Fitting a minibinder to a MerR family regulator

A surface that mixes arginines with tyrosines poses an awkward chemical problem. Arginine is charged, flexible and comfortable in water, while tyrosine has both a ring to bury and a hydroxyl to satisfy. A 73-residue minibinder faced this mixture on a mostly helical patch of its target, a DNA-binding transcriptional regulator of the MerR family.

Target sequence: MRIGELAARTGVSVRALRYYEEQKLLGSVRSPSGQRLYSNSAVGRVELIQQLYAAGLSSRTILGILPCVVTGEVTPELLNRLTTERDRINSRIDDLTATRDRLDTIIVTSTKSVTAGKPCAPPAAAPPSTTPSTRKGPTAATRRSPMR

Starting binder: GITEAEFFEIADEAFDAMAEEVGEAEVFEEEYETELSFALIDWLMEEQGLSFFAALGLVERYMDRKYEEYKAQ

Modelled complex:
């Protein structure tokens, strides 16, 4: 299939597909007319790449993962990267779970106020979260020209 | 993170540098547009810590804005 059909079938832009090819994550062959052609297996490949990017993995990490699905070889460096990304995902799950639990408390409190016929504006306090975020606040925005 | 406005200022510096070298119209040709876009995506991911989709979205909005400005001349 041509790049435009692959983009339509996977729901990604042509620019994204060209970026995947530049990063060596996706391959194509040339038609006799010089057009890039992709096999039907490219759809599954693109979908996997998208899932890995959605998980927050770098292009370099994704490139290292893709061959191991085929060969079954895993280096200690790759295993460490995968473990780190799994741990990051677990931390995000924990944060989302805490947020869901806070919303549940607000919903319960608000439902009680509505059912009791009280004014519609009890204090809009989130339940007391513990102290402010534990994330350190060094705001280091380092700016660099991409052209360099 | 970086705001869209902050990114657009940095991207304008990169765009203007390329346009000075090859001409503004040439920056929108596939070769140079790709070079600029991919450099900006890489910079957003590596130096600013954005996810690929966040970086792609910013760069696509920037390039579309620049093309519309160019066509309006």
């Amino acid at each position: 299939m041509r790049i435009g059909e692959l983009a339509a079938r996977t729901g990604v832009s042509v620019r994204a597909l060209r970026y995947y090819e530049e990063q060596k994550l996706l391959g194509s062959v040339r038609s006799p007319s010089g057009q890039r052609l992709y096999s039907n297996s490219a759809v599954g490949r693109v979908e996997l790449i998208q899932q890995l990017y959605a998980a927050g993995l770098s292009s370099r990490t994704i490139l290292g993962i893709l061959p191991c699905v085929v060969t079954g070889e895993v280096t200690p460096e790759l295993l460490n990267r995968l473990t780190t990304e799994r741990d990051r995902i677990n931390s995000r799950i924990d944060d989302l779970t805490a947020t869901r639990d806070r919303l549940d408390t607000i919903i319960v409190t608000s439902t009680k106020s509505v059912t009791a016929g009280k004014p519609c504006a009890p204090p809009a306090a989130a339940p007391p979260s513990t102290t402010p975020s534990t994330r350190k606040g060094p705001t280091a925005a380092t700016r660099r020209s991409p052209m360099r | 993170g970086i705001t869209e406005a902050e990114f657009f200022e940095i991207a304008d510096e990169a765009f203007d540098a390329m346009a000075e070298e090859v001409g503004e119209a040439e920056v929108f040709e596939e070769e140079y547009e790709t070079e600029l876009s991919f450099a900006l995506i890489d910079w957003l991911m590596e130096e600013q810590g954005l996810s690929f989709f966040a970086a792609l979205g910013l760069v696509e909005r920037y390039m579309d804005r620049k093309y519309e400005e160019y066509k309006a001349q």

All structures and effects on binding described here were computed rather than measured.

The starting binder met the target through its third and fourth helices. Its E30 formed a salt bridge with target R18, its E33 and E60 paired with target R15, and its D42 hydrogen-bonded to target Y19. Binder F38, I41, M45, F52 and F53 gathered around the tyrosines, while binder L56 lay against target R15. Each mutant carried replacements in the baseline, meaning the best binder up to that point.

1. The E33S/M45Q/E47N mutant was predicted to be a far weaker binder than the starting design. It could not be placed reliably on the target, so its contacts were unknown. Losing the acid that paired with target R15 and the methionine that rested on target Y53 could both have hurt. Binder E47 had made no steady contact.

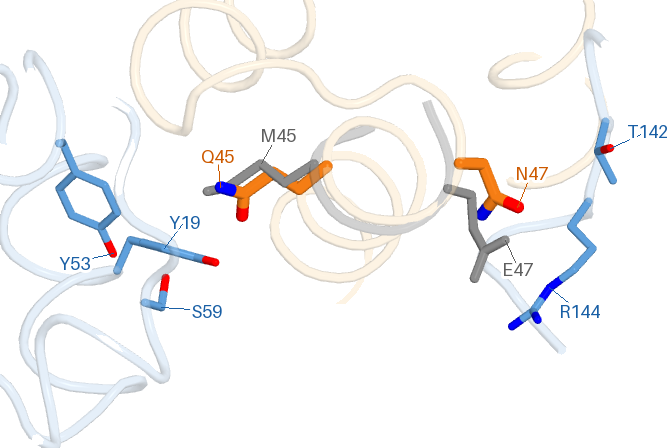
M45Q and E47N laid onto the earlier pose near target Y19, Y53 and S59, with old side chains gray, new ones orange and target residues blue. The close-ups each come from a single predicted structure, whose polar contacts are dashed; the discussion ignores those that don't recur across predictions.

2. The E33D mutant's affinity was estimated to be higher than the baseline's. Aspartate, one carbon shorter than glutamate, kept the salt bridge with target R15. The pose shifted, and binder E30 gained a salt bridge with target R36, suggesting that the shorter acid let the helix settle more favorably. E33D was carried forward.

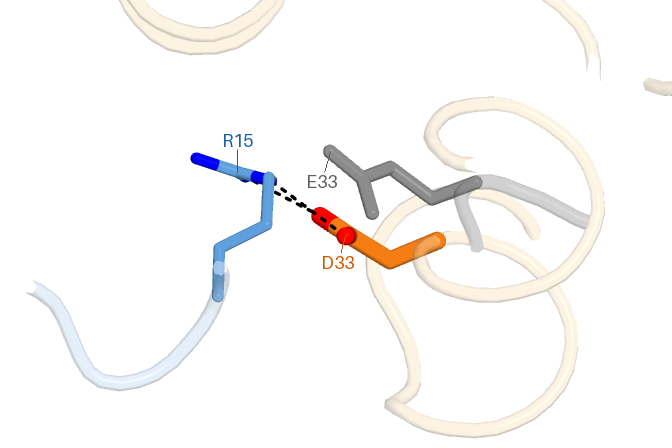
E33D beside target R15.

3. The E30Y/D42Y/F52M mutant's modelled grip was much looser than before, with no dependable pose. Tyrosines replaced the acids that had engaged target R18, R36 and Y19, and a flexible methionine replaced the ring nestled among target Y19, Y20 and Y53. Lost charge, added bulk or poorer packing could each have been responsible.

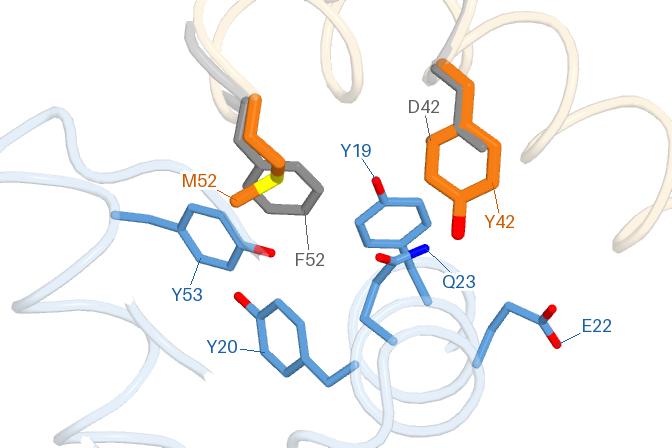
F52M and D42Y laid onto the earlier pose near target Y19, Y20 and Y53.

4. F53Y/L56V/E60A was predicted to be highly detrimental to binding, and the binder's placement became uncertain. Alanine could supply neither binder E60's hydrogen bond to target S13 nor its salt bridge with target R15. That was a plausible cause, though inseparable from the added hydroxyl at position 53 and the smaller side chain at 56.

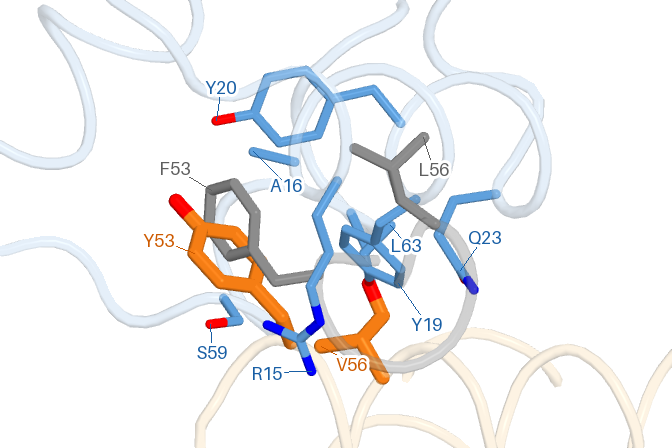
F53Y and L56V with target R15, A16, Y19 and Y20.

5. E30K/S37D/M63E gave what was expected to be a far poorer binder, with no trustworthy pose. Lysine put a positive charge where binder E30 had paired with target R18 and R36, probably causing repulsion. Binder S37 had hydrogen-bonded to target R15 and binder M63 had grazed it, but the effects of acids at those positions could not be separated out.

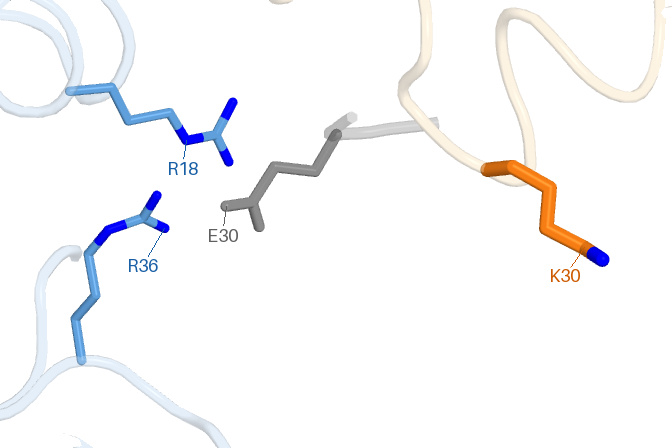
E30K laid onto the earlier pose beside target R18 and R36.

6. The D33Q mutant was predicted to bind far more weakly than the baseline and had no convincing pose. Glutamine can form hydrogen bonds but lacks the charge for a salt bridge with target R15. Since both glutamate and aspartate had made that bridge, this lone replacement suggested that position 33 needed an acid.

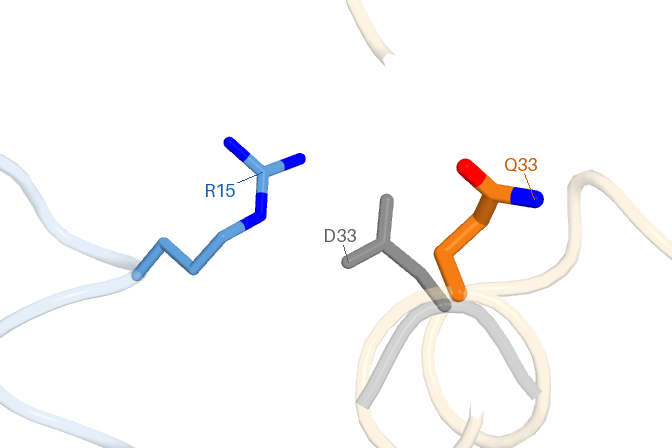
D33Q laid onto the earlier pose beside target R15.

7. The F38W/F52Y/L56F mutant's estimated affinity was far below the baseline's. Binder F38 had fitted against target R18, Y19 and E22, binder F52 among the tyrosines, and binder L56 against target R15. Every replacement added bulk, so crowding was a reasonable guess, although there was no reliable pose to check it against.

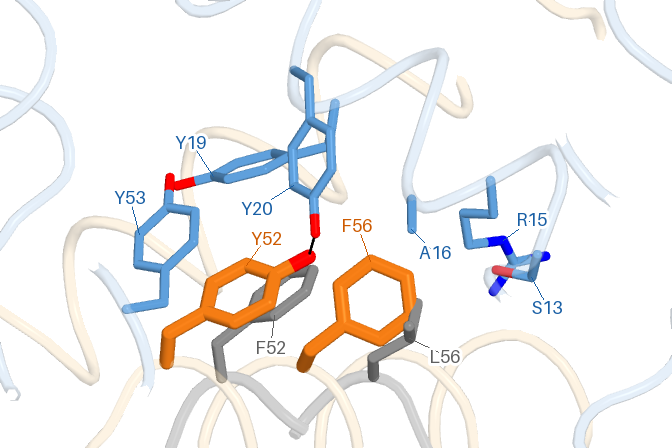
F52Y and L56F with target R15, A16, Y19, Y20 and Y53.

8. The T34W/F52Q/L56K mutant's computed grip was much looser, and its position on the target was unresolved. Glutamine removed the ring from the target's tyrosine cluster, while lysine brought a like charge to a position facing target R15. Both looked unfavorable, and tryptophan may also have been too large where binder T34 had only brushed target R18.

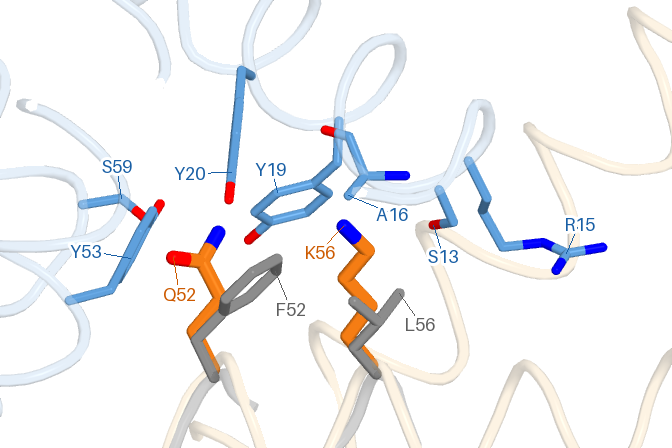
F52Q and L56K laid onto the earlier pose near target R15, Y19, Y20 and Y53.

9. A14S/F53Q/E60D was predicted to be neutral for binding and was not kept. Binder Q53 touched only target A54, whereas phenylalanine had also reached target Q50 and Y53. Binder D60 preserved the bonds to target S13 and R15. As the pose shifted, binder E30 lost its salt bridge with target R18, but binder L56 reached target A16, and binder W43 and, faintly, S14 met the target's C-terminal stretch. Gains and losses may have cancelled.

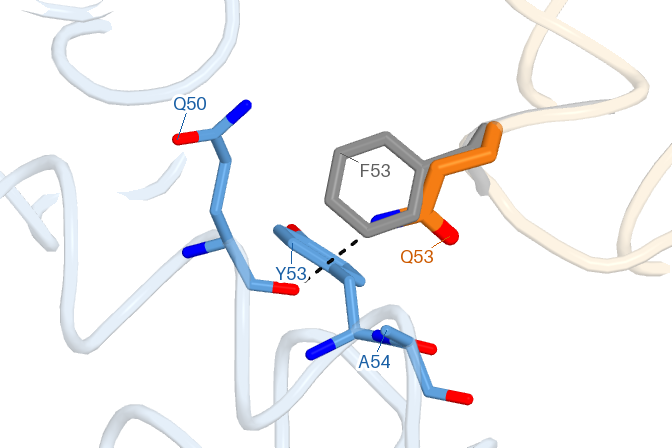
F53Q near target Q50, Y53 and A54, with the old binder laid onto the new pose.

10. L56I gave a binder expected to be on par with the baseline. In a shifted pose, isoleucine stayed against target R15 and also reached target A16. The position apparently accepted either branching pattern, but the added contact brought no clear benefit, and leucine stayed.

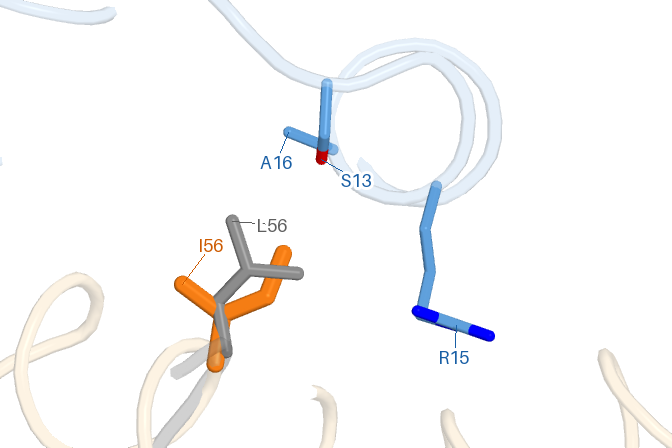
L56I with target S13, R15 and A16.

11. The D42Y/F53R/E60T mutant was predicted to be a far weaker binder and could not be positioned with confidence. It gave up the acids that had bonded to target Y19, S13 and R15, and exchanged a packing ring for arginine. Making the binder's face more positive probably suited this arginine-rich site poorly, though no one replacement could be blamed.

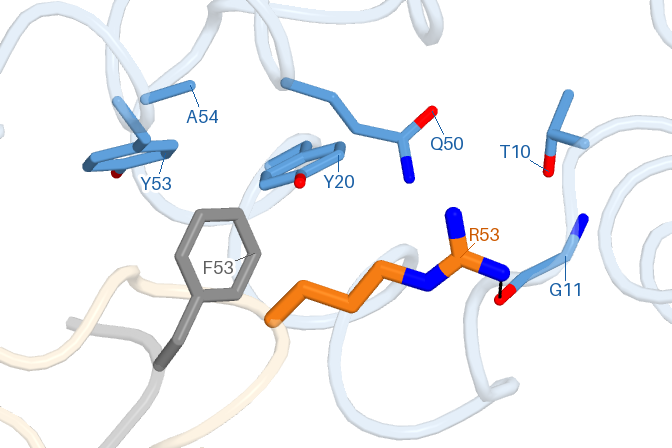
F53R with target Y20, Q50, Y53 and A54.

12. The F52L/F53W/E60D mutant's affinity was estimated to be lower than the baseline's. Binder L52 no longer reached target Y20, and binder W53 touched only target Q50, while binder D60 kept its polar bonds. The shifted pose also broke binder E30's salt bridge with target R18 and moved binder L56 from target R15 to A16. Thinner coverage of the tyrosines may have contributed.

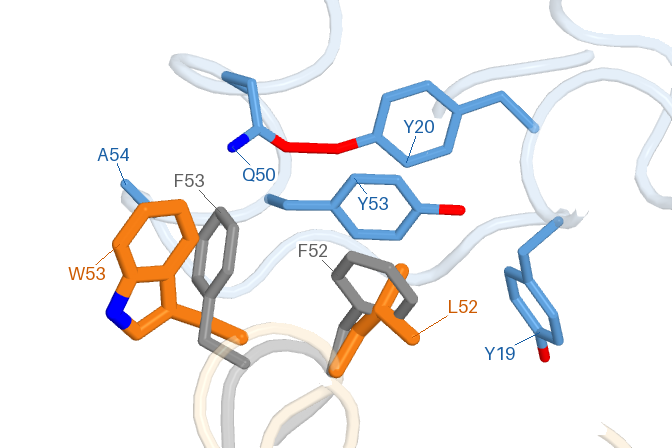
F52L and F53W with target Y19, Y20, Q50, Y53 and A54.

13. The E30Q/F38Y/F53V mutant's modelled grip was far looser than before, leaving no credible pose. Glutamine removed the charge facing target R18 and R36, tyrosine added a hydroxyl to the ring beside target Y19, and valine offered less reach toward target Q50 and Y53. Their separate costs remained unknown.

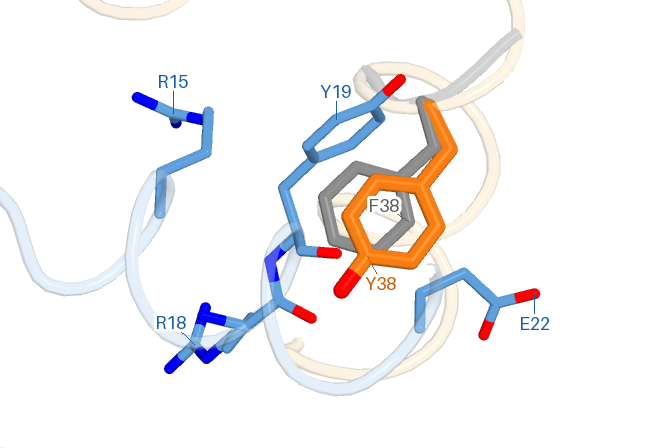
F38Y laid onto the earlier pose near target R15, R18, Y19 and E22.

14. E30L was predicted to be detrimental to binding. Leucine still leaned on target R18 but could not form the salt bridges with target R18 and R36. The pose shifted, and a new contact between binder A39 and target M147 did not make up the difference. This suggested that charge at position 30 added something beyond packing.

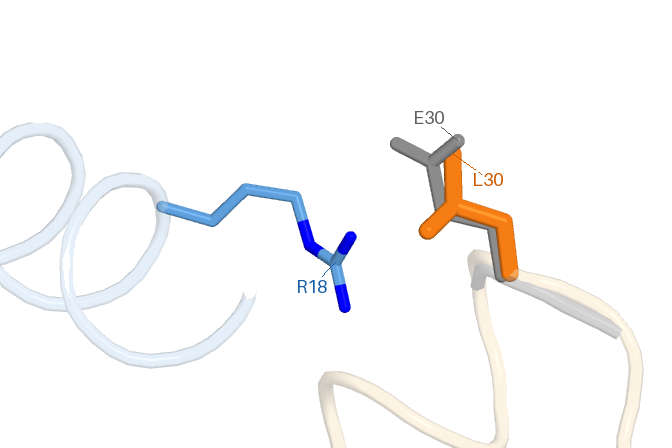
E30L beside target R18, with the old binder laid onto the new pose.

15. G57A left the binder about level with the baseline in predicted affinity. Neither glycine nor alanine made steady contact with the target. Alanine generally favors helices more than glycine does, but no benefit showed here, and the replacement was dropped.

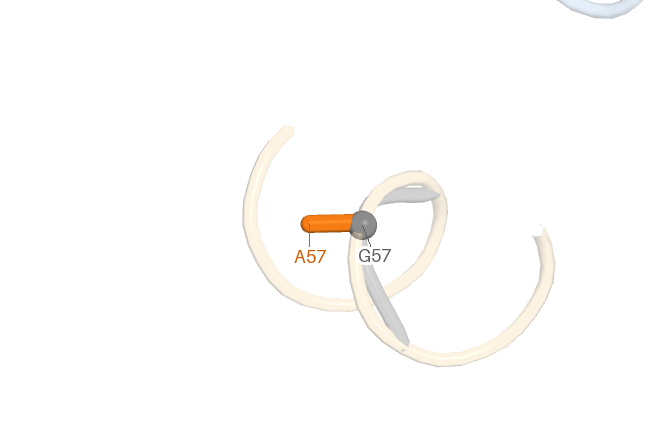
G57A with the old binder laid onto the new pose and no target residue close enough to draw.

16. The D42N/F53Q/L56I mutant was predicted to be a stronger binder and became the baseline. In a shifted pose, binder N42 kept the hydrogen bond to target Y19, binder Q53 lay against target Y53, and binder I56 touched target R15 and A16. L56I alone had made little difference, as had a combination containing F53Q, and the contacts did not clearly explain this gain.

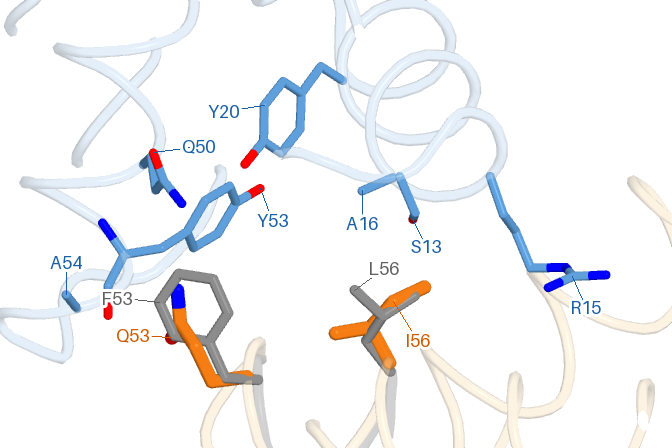
F53Q and L56I with target R15, A16, Q50, Y53 and A54.

17. The A14S/T34D/E60D mutant's affinity was estimated to be far higher than the baseline's, and all three replacements were kept. Where threonine had scarcely reached target R18, binder D34 packed against it and formed a salt bridge. Binder D60 retained the bonds to target S13 and R15, and binder S14 had no steady contact. The new bridge was the likeliest explanation, since A14S and E60D had also been in the neutral mutant 9, but T34D was never tested alone.

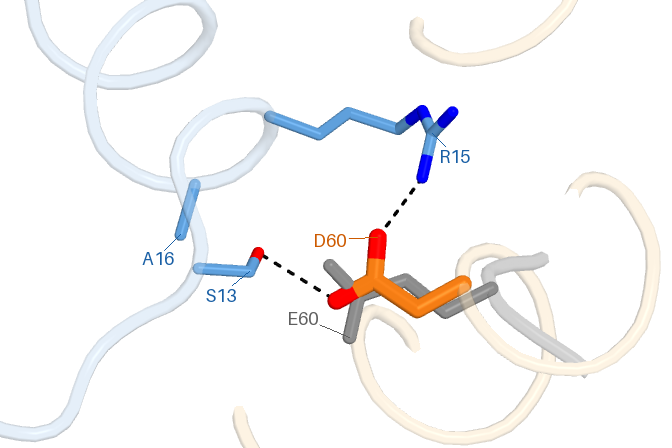
E60D with target S13, R15 and A16.

18. The N42D mutant's computed grip was about the same as before, so asparagine stayed. Both side chains hydrogen-bonded to target Y19, suggesting that this position did not need a charge. The pose shifted and binder Q53 lost a hydrogen bond to the backbone of target Q50, at no evident cost.

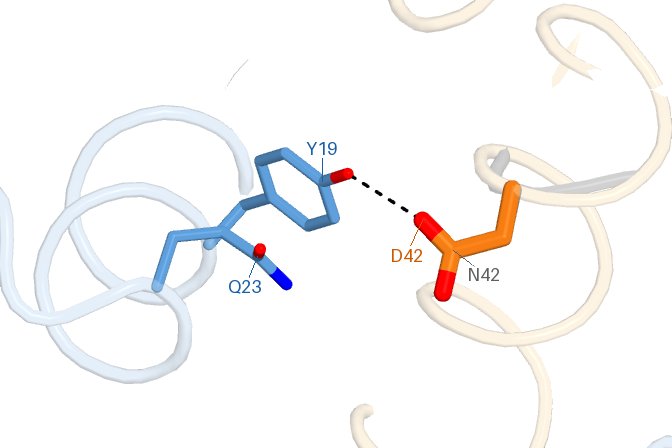
N42D near target Y19 and Q23, with the old binder laid onto the new pose.

The best design overall was mutant 17, which carried A14S/E33D/T34D/D42N/F53Q/L56I/E60D relative to the start. Its interface was modelled with confidence, and it was predicted to bind far better than the starting binder.

Final binder: GITEAEFFEIADESFDAMAEEVGEAEVFEEEYDDELSFALINWLMEEQGLSFQAAIGLVDRYMDRKYEEYKAQ

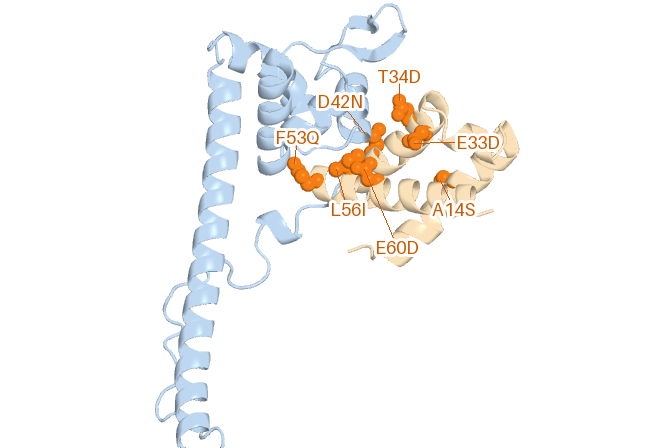
The final complex, with the target pale blue, the binder pale orange and side chains that differ from the start shown as orange spheres.

Above all, the predictions favored acids facing this target's arginines. In the final model, binder E30 paired with target R36, binder D33 with target R15 and R18, binder D34 with target R18, and binder D60 with target R15 while also hydrogen-bonding to target S13. Single replacements gave the firmest evidence: removing the charge at 30 or 33 lowered predicted affinity, and aspartate outperformed glutamate at 33.

Around the target's tyrosines, the favored designs kept phenylalanine at binder positions 38 and 52, supported by I41 and M45, although none of these was tested alone. Position 42 accepted asparagine or aspartate as a partner for target Y19, position 53 accommodated glutamine, and position 56 took leucine or isoleucine. Binder S37 and M63 completed the surroundings of target R15.

The predictions argued against neutralizing binder positions 30 and 33. Less directly, because the evidence came from combined replacements, they also argued against adding lysine or arginine to the binding face, and against enlarging the rings at 38 and 52 or removing the one at 52.